The starting design is an antibody Fv set against an N-acetyltransferase from Actinomycetes. All structures and binding outcomes here come from a model; none is measured.

Target sequence: MTSQGTEESGTSDVSVTNDEAGQQYTASLDGESVGTAAYERSGDSIVFTHTVVEPAAEGRGVGSALVRHALDEAREQQLTVVPKCQFVAAYIERHPEYQDLTN

Starting design: VH: QVHLVQSGSELKKPGASVKVSCKASGYTFTNLVIKWVRQAPGQGLEWMGWIDFDERKPAYAQGFTGRFVFSLDTSVDTAFLEISSLKTEDTGIYYCATEYFTDDESNPGGLKKHEVWGRGTLVTVSS VL: QSVLTQPPSASGTPGQSVNISCSGSSSIIGDNAVYWYQQLPGTAPKLLIYRNNNRPSGVPDRFSGSKSDTSASLAISGLRSEDEADYYCATQDRNTREMLFGGGTKLTVL

A model of the two together, with the target as the first chain:
């Protein structure tokens, strides 16, 4: 994990990487893939299309770790975020510091 | 569509406890956030805080960090608000609310926010 | 006490326009997203405007929101008797994520 969010909530052992070939961020616990956040790049925009967390890993902050990492990277790369997925849209509503990344 | 069904009115004495339920149902079975809002009689809206399904960690507004407890039972998609050591000042309507998103025809590429509110649970604390 | 100040009442006649103001500091309004809620008598609040100027589906475009550094405004054009309600502005602090509601404005349609 190359960045840290300003708010930690049970996600310190979740590792997130960007699988650029697969166009998705991947979350791991103990080396096991437990979730993904799929995206599509379109110019200066990044479109988040799906967020999936394995049922056995639900309730452990996996989705939040994925989205926080992805949004921090989008800010760093000066990308506009298009939240086509419910989880990302809801995450941004709960974390209004990311609202300036959307139109 | 997400719907929120809240438990019925409660009449309590000071010092008692109450547990209000807020059951979520509908098409969207995403990880929800349940927000809690209080409205005392004849007064405005007062933010109490939220709890989310992904982290299952409650966040309480200032002033609600003691006697107020948010919890979830994810097996039945129900959020709870428990108030202990009730005071007459706790009298009011307690709302739960959540959000969901739909395609935004006026801004293709994004989602449009909606909020769903429960009908409210009246809690009356009277000696 | 609310740090978002709304007039306690407003009025208008059917067919005309009204603006409901919401005032605060730049750290409360300028830095944060503004929301507007309608509460009809005896009902739960309903979201009218989110993130300053966006409408959920089903909210007619005669409701519009705007803001500046220290104020926000809900504009209602083409007033109807069914618009008679309490209206609340709200902000969400971008750091703490706490919502803050204004004191509300009772709109009467005469």
């Amino acid at each position: 994990m190359t960045s840290q969010g300003t708010e930690e909530s049970g996600t310190s052992d979740v590792s997130v990487t960007n699988d650029e070939a697969g166009q998705q961020y991947t979350a791991s616990l103990d080396g096991e893939s437990v979730g993904t956040a799929a995206y599509e790049r379109s110019g200066d925009s990044i479109v988040f299309t799906h967020t999936v967390v394995e049922p056995a890993a639900e309730g452990r902050g996996v989705g939040s770790a994925l989205v926080r990492h992805a949004l921090d990277e989008a800010r760093e790369q000066q990308l506009t975020v298009v939240p086509k997925c419910q989880f990302v849209a809801a995450y941004i509503e709960r974390h209004p510091e990311y609202q300036d990344l959307t139109n | 569509q997400v719907h929120l069904v809240q438990s019925g009115s409660e009449l309590k004495k000071p010092g008692a406890s109450v547990k209000v339920s807020c059951k979520a149902s509908g098409y969207t079975f995403t990880n929800l956030v349940i927000k809690w809002v209080r409205q005392a009689p004849g007064q405005g809206l007062e933010w109490m805080g939220w709890i989310d399904f992904d982290e299952r960690k409650p966040a309480y507004a200032q002033g609600f960090t003691g006697r107020f407890v948010f919890s979830l039972d994810t097996s039945v998609d129900t959020a709870f608000l428990e108030i202990s050591s009730l005071k007459t000042e706790d009298t009011g309507i307690y709302y739960c609310a959540t959000e969901y998103f739909t395609d935004d025809e006026s801004n293709p590429g994004g989602l449009k926010k909606h909020e769903v509110w429960g009908r409210g649970t009246l809690v009356t604390v009277s000696s | 006490q609310s740090v978002l100040t709304q007039p306690p009442s407003a009025s208008g006649t059917p067919g005309q326009s009204v603006n409901i103001s919401c005032s605060g500091s730049s750290s409360i309004i300028g830095d944060n997203a503004v929301y507007w809620y309608q509460q009809l008598p005896g009902t739960a609040p309903k979201l009218l405007i989110y993130r300053n100027n966006n409408r959920p589906s089903g909210v007619p475009d005669r409701f519009s929101g705007s803001k500046s550094d220290t104020s926000a405004s809900l504009a209602i054009s083409g007033l109807r008797s069914e618009d008679e309600a309490d209206y609340y502005c709200a902000t969400q602090d971008r750091n703490t994520r706490e919502m803050l509601f204004g004191g509300g404005t009772k709109l009467t349609v005469l």

H: and L: mark the binder's heavy and light chains, each numbered sequentially, and unprefixed residues belong to the target. CDR-H2 meets the turn and helix start from Gly59 to Ser64. CDR-H3 lies along the helix carrying Gln86, Ala89, Ala90 and Glu93, while the light chain reaches from Glu93 to Gln99. Each trial builds on the running best, initially this design, and is compared with it.

Q: Trial 1 puts glutamine in place of H:Glu55, which rests against Ser64, and valine in place of H:Phe101, which covers Ala89, Ala90 and Glu93. Does binding get worse or better?

A: Much worse, the model predicts. The glutamine hydrogen-bonds to Glu8 and Ser64. Valine keeps a backbone bond to Gln86 but loses Ala90 and Glu93, probably being too short to cover the helix face.

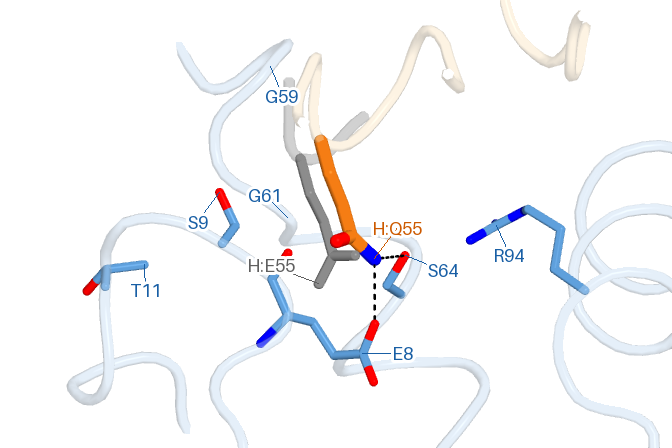
Glutamine in place of H:Glu55 near Glu8 and Ser64, with old side chains gray, new ones orange and target residues blue. Here and below, any dashes link polar atoms that lie close in one sampled model; the text goes by what most predictions agree on, which may be fewer bonds.

Q: Trial 2 puts leucine in place of H:Phe101, on that helix face, and histidine in place of L:Arg51, which salt-bridges Glu93 and touches Gln99. Does this variant hold on more tightly?

A: Seemingly not; its predicted grip loosens greatly, and the model cannot place it reliably. A shorter, mostly neutral histidine would be a poor partner for Glu93, though either replacement could be responsible.

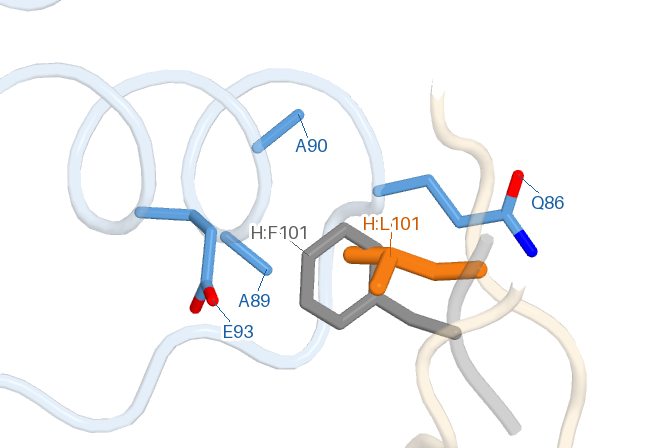
Leucine in place of H:Phe101, with Gln86, Ala89, Ala90 and Glu93.

Q: Trial 3 puts asparagine in place of H:Glu99, close to the like-charged Glu93, and aspartate in place of L:Arg94, which touches Pro96 and bonds to Glu97's backbone. What does this do to binding?

A: It impairs predicted binding. Neither new residue keeps a lasting contact. Any relief from repulsion seems outweighed by the lost contacts and by bringing an acid toward Glu97 and Asp100.

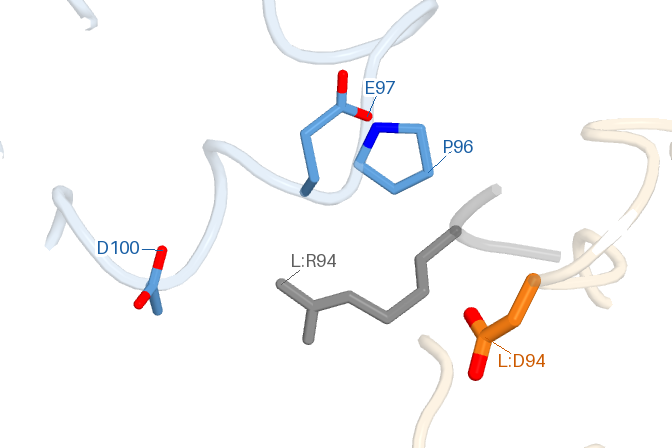
Aspartate in place of L:Arg94, with Pro96, Glu97 and Asp100.

Q: Trial 4 puts threonine in place of H:Glu55, against Ser64, and aspartate in place of H:Gly109, which grazes Val82, Pro83 and Lys84. Is binding worse or better?

A: Far worse, by prediction, with no dependable placement. The nearby lysine might seem to invite an acid, but the loop may need glycine's flexibility, or position 55 its charge.

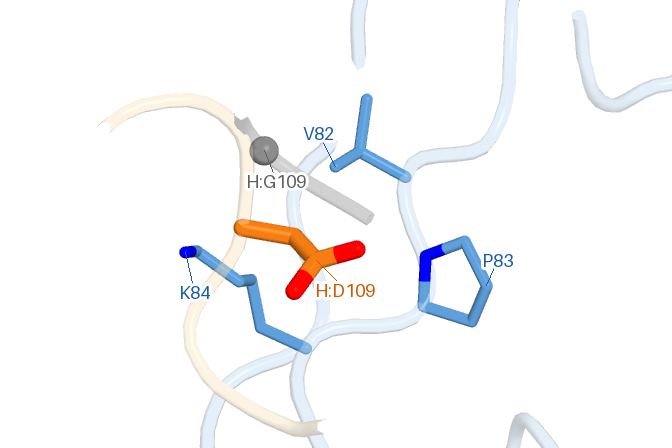
Aspartate in place of H:Gly109, overlaid on the earlier pose beside Val82, Pro83 and Lys84.

Q: Trial 5 puts tyrosine in place of H:Asp54, which hydrogen-bonds to Ser64 and the backbone of Arg60, Gly61, Gly63 and Ser64, and leucine in place of H:Phe101, over the alanines. Is the hold tighter?

A: Seemingly not; the computed hold is far weaker and the pose uncertain. Aspartate suits the exposed backbone NH groups at a helix start, a role a bulky neutral ring is unlikely to fill.

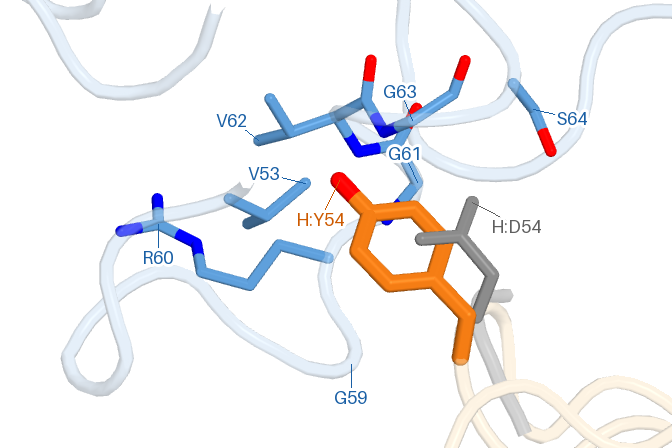
Tyrosine in place of H:Asp54, overlaid on the earlier pose beside Gly59 through Ser64.

Q: Trial 6 again puts leucine in place of H:Phe101, over the alanines, now with alanine in place of H:Gly110, which brushes Val82 to Lys84. What happens to binding?

A: It is severely impaired in the model, although H:Glu55 gains a salt bridge to Arg68. The alanine has no consistent contact. Like valine, leucine keeps Gln86 and Ala89 but loses Ala90 and Glu93, suggesting that greasiness alone cannot replace the ring.

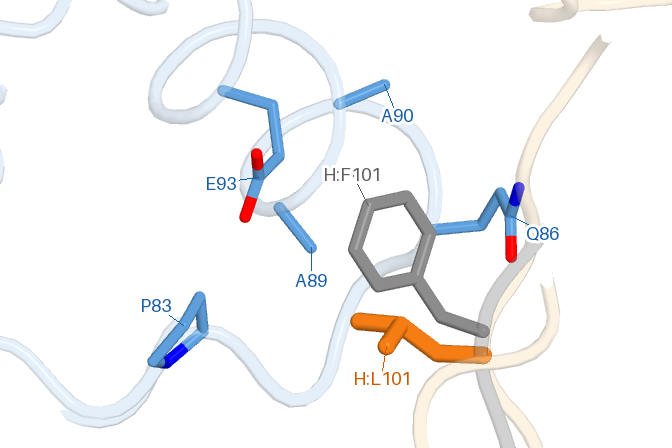
Leucine in place of H:Phe101, with Pro83, Gln86, Ala89, Ala90 and Glu93.

Q: Trial 7 puts aspartate in place of H:Trp50, which lies against Arg94, and leucine in place of H:Glu99, beside Glu93. Does binding get worse or better?

A: Better, the model predicts, and both replacements enter the running best. The aspartate salt-bridges Arg94, which H:Asp52 now touches too. Leucine nestles against Ala90 and Glu93, plausibly removing repulsion while supplying contact that asparagine did not. Their separate contributions are unknown.

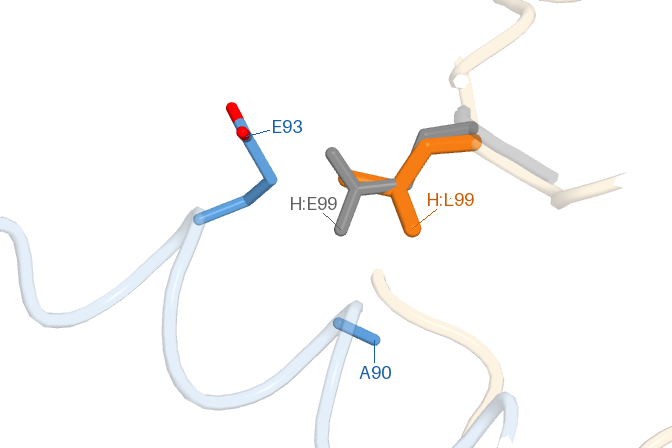
Leucine in place of H:Glu99, with Ala90 and Glu93.

Q: Trial 8 puts serine in place of H:Arg56, which leans on Gly59, and aspartate in place of H:Pro58, at the fringe of Arg94. Does the variant grip more tightly?

A: Seemingly not; its modelled grip slackens sharply. Serine adds a hydrogen bond to Gly59's backbone, while the aspartate finds no stable partner. The contacts do not explain the drop; perhaps proline holds the loop's shape.

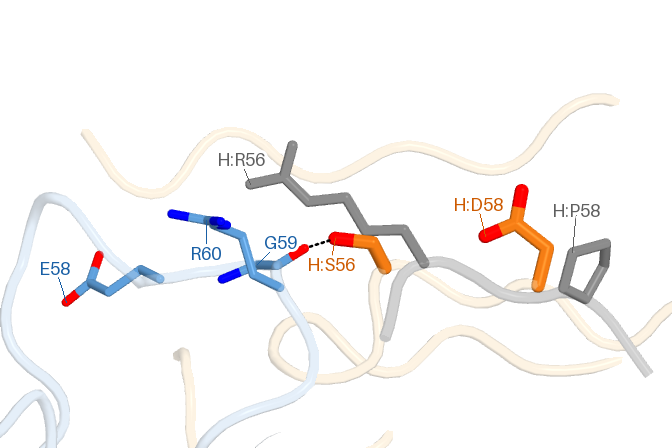
Serine in place of H:Arg56 and aspartate in place of H:Pro58, with Glu58, Gly59 and Arg60.

Q: Trial 9 puts arginine in place of H:Asp54, at the helix start, and leucine in place of L:Tyr35, lightly touching Glu93 and Gln99. What is the effect on binding?

A: Predicted binding suffers heavily, and no trustworthy pose emerges. A long cation should be ill suited to the partial positive charge at a helix start.

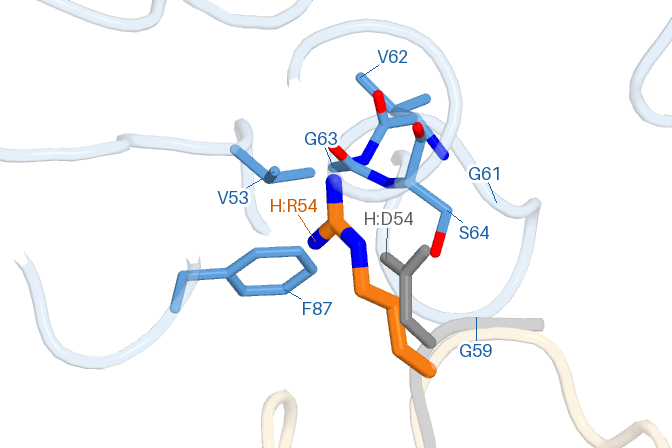
Arginine in place of H:Asp54, overlaid on the earlier pose near Gly61, Gly63, Ser64 and Phe87.

Q: Trial 10 puts isoleucine in place of H:Asp54, bonded to the glycine-rich turn, and leucine in place of H:Tyr100, which skims Gln86. Worse or better?

A: Much worse, as computed, and the binder shifts. Leucine still skims Gln86, but isoleucine leaves the turn for Thr51, Val53 and Phe87. These hydrophobic contacts apparently cannot repay the lost hydrogen bonds.

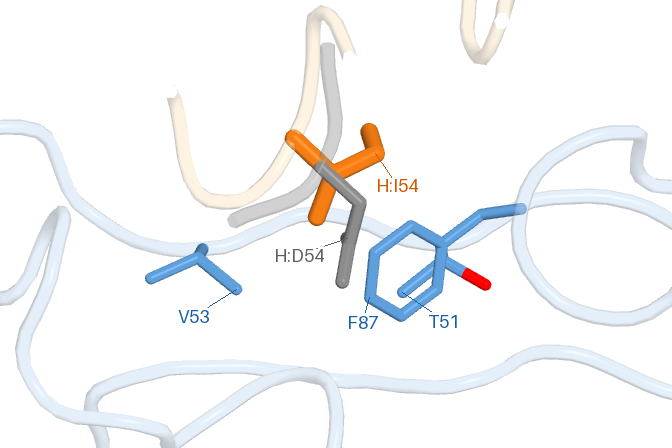
Isoleucine in place of H:Asp54 near Thr51, Val53 and Phe87, with the old binder overlaid on the new pose.

Q: Trial 11 puts arginine in place of H:Asp50, salt-bridged to Arg94, and histidine in place of L:Gln92, against Pro96. Does the binder hold on more tightly?

A: Seemingly not; the predicted hold loosens. Arginine bonds to Arg94's backbone, and histidine to Glu93's while touching Arg94 and Pro96. Trading a salt bridge for neighboring positive charges probably costs more than these bonds return.

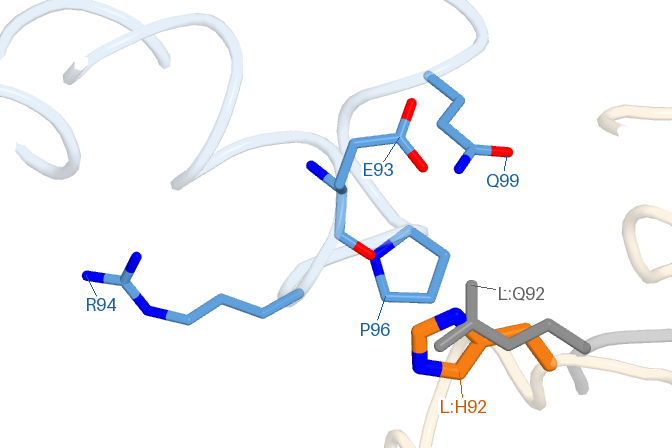
Histidine in place of L:Gln92, with Glu93, Arg94, Pro96 and Gln99.

Q: Trial 12 puts glutamine in place of H:Asp52, now salt-bridged to Arg94, and asparagine in place of H:Asp54, at the helix start. What does this do to binding?

A: It greatly impairs modelled binding and leaves the placement in doubt. Both amides stay polar, so the lost negative charge likely matters at one position or both.

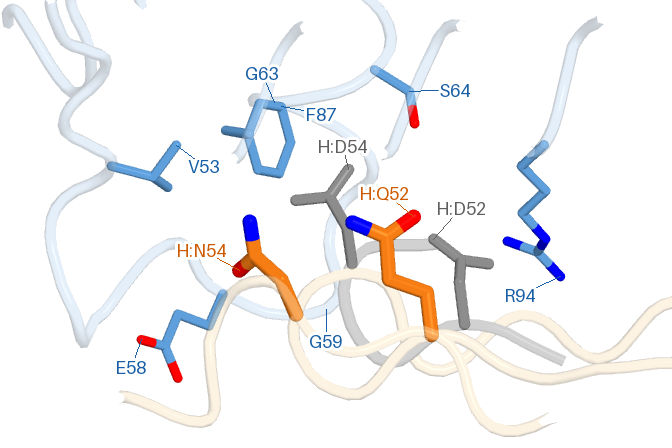
Glutamine in place of H:Asp52 and asparagine in place of H:Asp54, with Gly63, Ser64, Phe87 and Arg94.

Q: Trial 13 puts arginine in place of H:Tyr100, marginally touching Gln86, and tyrosine in place of H:Phe101, now against Gln86, Ala89 and Ala90. Is binding worse or better?

A: Worse, according to the prediction. Arginine stays peripheral. Tyrosine keeps Ala89 and the backbone bond to Gln86 but loses Ala90, so even an added hydroxyl may unseat the ring.

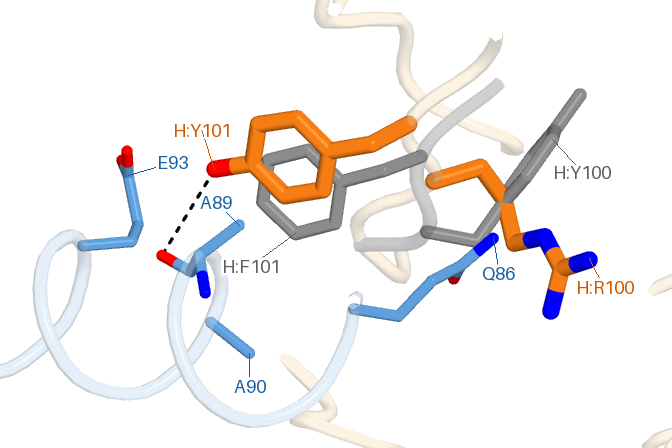
Arginine in place of H:Tyr100 and tyrosine in place of H:Phe101, with Gln86, Ala89, Ala90 and Glu93.

Q: Trial 14 puts tryptophan in place of H:Arg56, against Gly59, and glycine in place of H:Phe101, over the alanines. Is the grip tighter?

A: Seemingly not; it is predicted to be far looser. Tryptophan still meets Gly59, but glycine retains only the backbone bond to Gln86. Uncovering the helix face is the likelier cause.

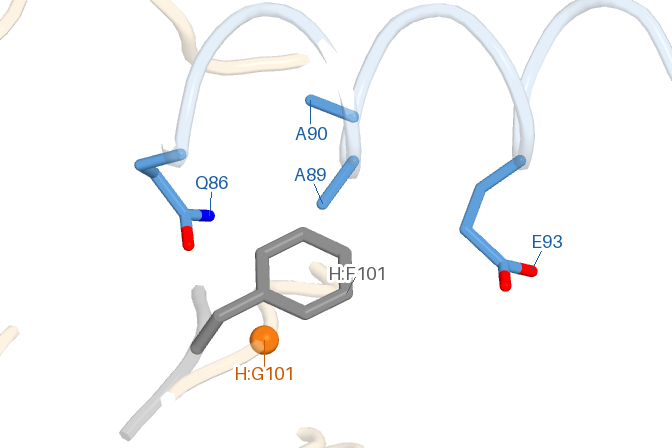
Glycine in place of H:Phe101, with Gln86, Ala89, Ala90 and Glu93.

Q: Trial 15 puts serine in place of H:Asn31, which touches Phe87 and bonds to Gln86's backbone, and arginine in place of H:Asp54, at the turn. How does binding respond?

A: Computed binding falls steeply, without a credible pose. This arginine accompanied the same result in trial 9, making it the stronger suspect.

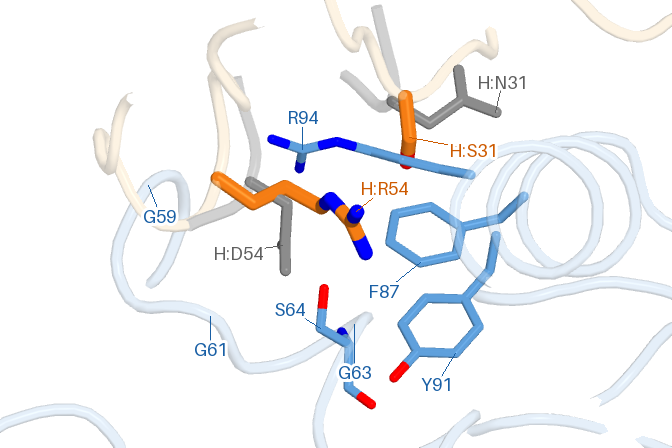
Serine in place of H:Asn31 and arginine in place of H:Asp54, overlaid on the earlier pose near Gly61, Ser64 and Phe87.

Q: Trial 16 puts glutamate in place of H:Pro58, just reaching Arg94, and threonine in place of H:Leu111, against Lys84 and Cys85. Does binding get worse or better?

A: Far worse, the model says. Glutamate makes no lasting contact, and threonine keeps only Lys84. Reduced hydrophobic contact may contribute, as may losing the proline, which trial 8 also removed.

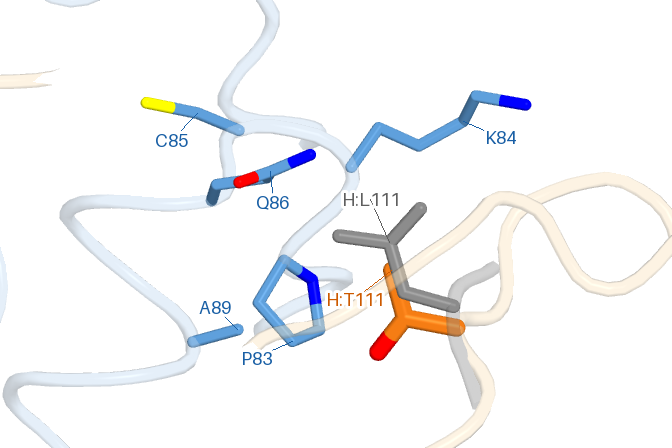
Threonine in place of H:Leu111, with Pro83 through Gln86 and Ala89.

Q: Trial 17 puts phenylalanine in place of H:Lys113, salt-bridged to Glu93, and arginine in place of L:Gly30, which has no regular target contact. Does the variant hold on more tightly?

A: Seemingly yes, by prediction, and both replacements join the running best. The ring lies against Glu93, while the arginine stays clear of the target. H:Asp50 and H:Asp52 lose their salt bridges to Arg94, but H:Asn31 gains a backbone bond to it, H:Asp54 bonds further to Gly61, and H:Glu55 pairs with Arg68. The gain may reflect this resettling rather than any single contact.

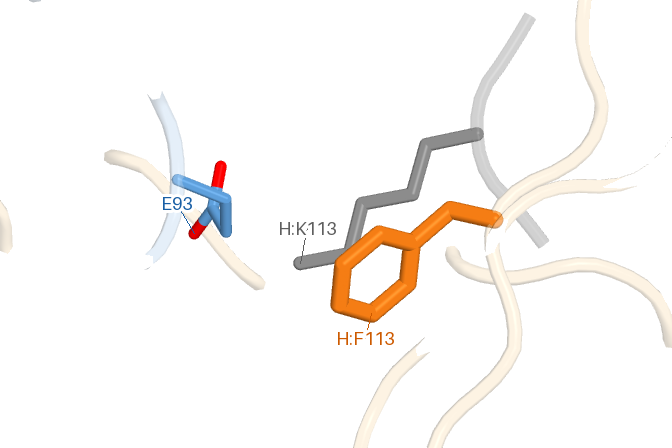
Phenylalanine in place of H:Lys113, with Glu93.

Q: Trial 18 puts glutamate in place of H:Val33, against Arg94, and lysine in place of L:Asn54, which has no persistent target contact. What does this do to binding?

A: It enhances predicted binding, and both replacements are kept. Glutamate lies against Arg94 without a salt bridge, and lysine brushes Asn103. H:Phe101 regains Glu93, and L:Arg94 touches Pro96 and pairs with Asp100. Better charge matching with this acidic stretch and with Arg94 may help, though neither replacement is tested alone.

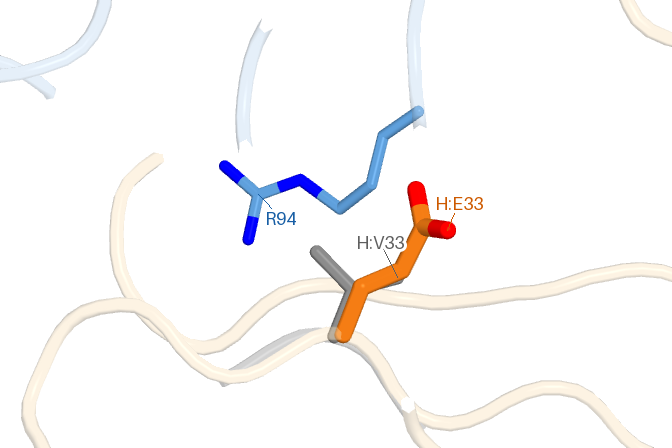
Glutamate in place of H:Val33, with Arg94.

The overall best design carries the replacements from trials 7, 17 and 18. It is predicted to bind far better than the start, with a confidently modelled interface.

Final design: VH: QVHLVQSGSELKKPGASVKVSCKASGYTFTNLEIKWVRQAPGQGLEWMGDIDFDERKPAYAQGFTGRFVFSLDTSVDTAFLEISSLKTEDTGIYYCATLYFTDDESNPGGLKFHEVWGRGTLVTVSS VL: QSVLTQPPSASGTPGQSVNISCSGSSSIIRDNAVYWYQQLPGTAPKLLIYRNNKRPSGVPDRFSGSKSDTSASLAISGLRSEDEADYYCATQDRNTREMLFGGGTKLTVL

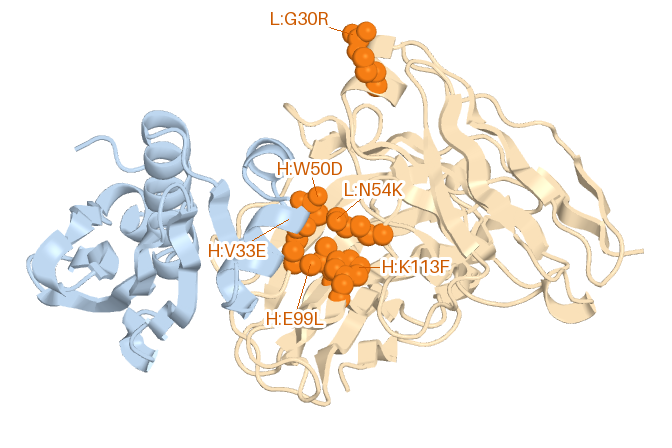
The whole final complex, with the target pale blue, the binder pale orange and side chains that differ from the start as orange spheres.

Because replacements come in pairs, preferences at single positions remain inferences. The predictions most consistently favor H:Asp54 at the Gly61 to Ser64 helix start and H:Phe101 over Ala89 and Ala90. Every variant altering either fares worse, whether it offers bulk, an amide or a positive charge at H:54, or a smaller side chain or tyrosine at H:101.

Around these anchors, they favor hydrophobic H:Leu99 and H:Phe113 against Glu93, H:Leu111 against Lys84, and acids at H:33 and H:50 near Arg94 and at H:55 facing Arg68. Light-chain arginines suit the acidic patch, with L:Arg51 meeting Glu93 and L:Arg94 meeting Asp100. They discourage placing like charges opposite these sites and disturbing H:Pro58, H:Gly109 or H:Gly110, which touch little but may shape the loops.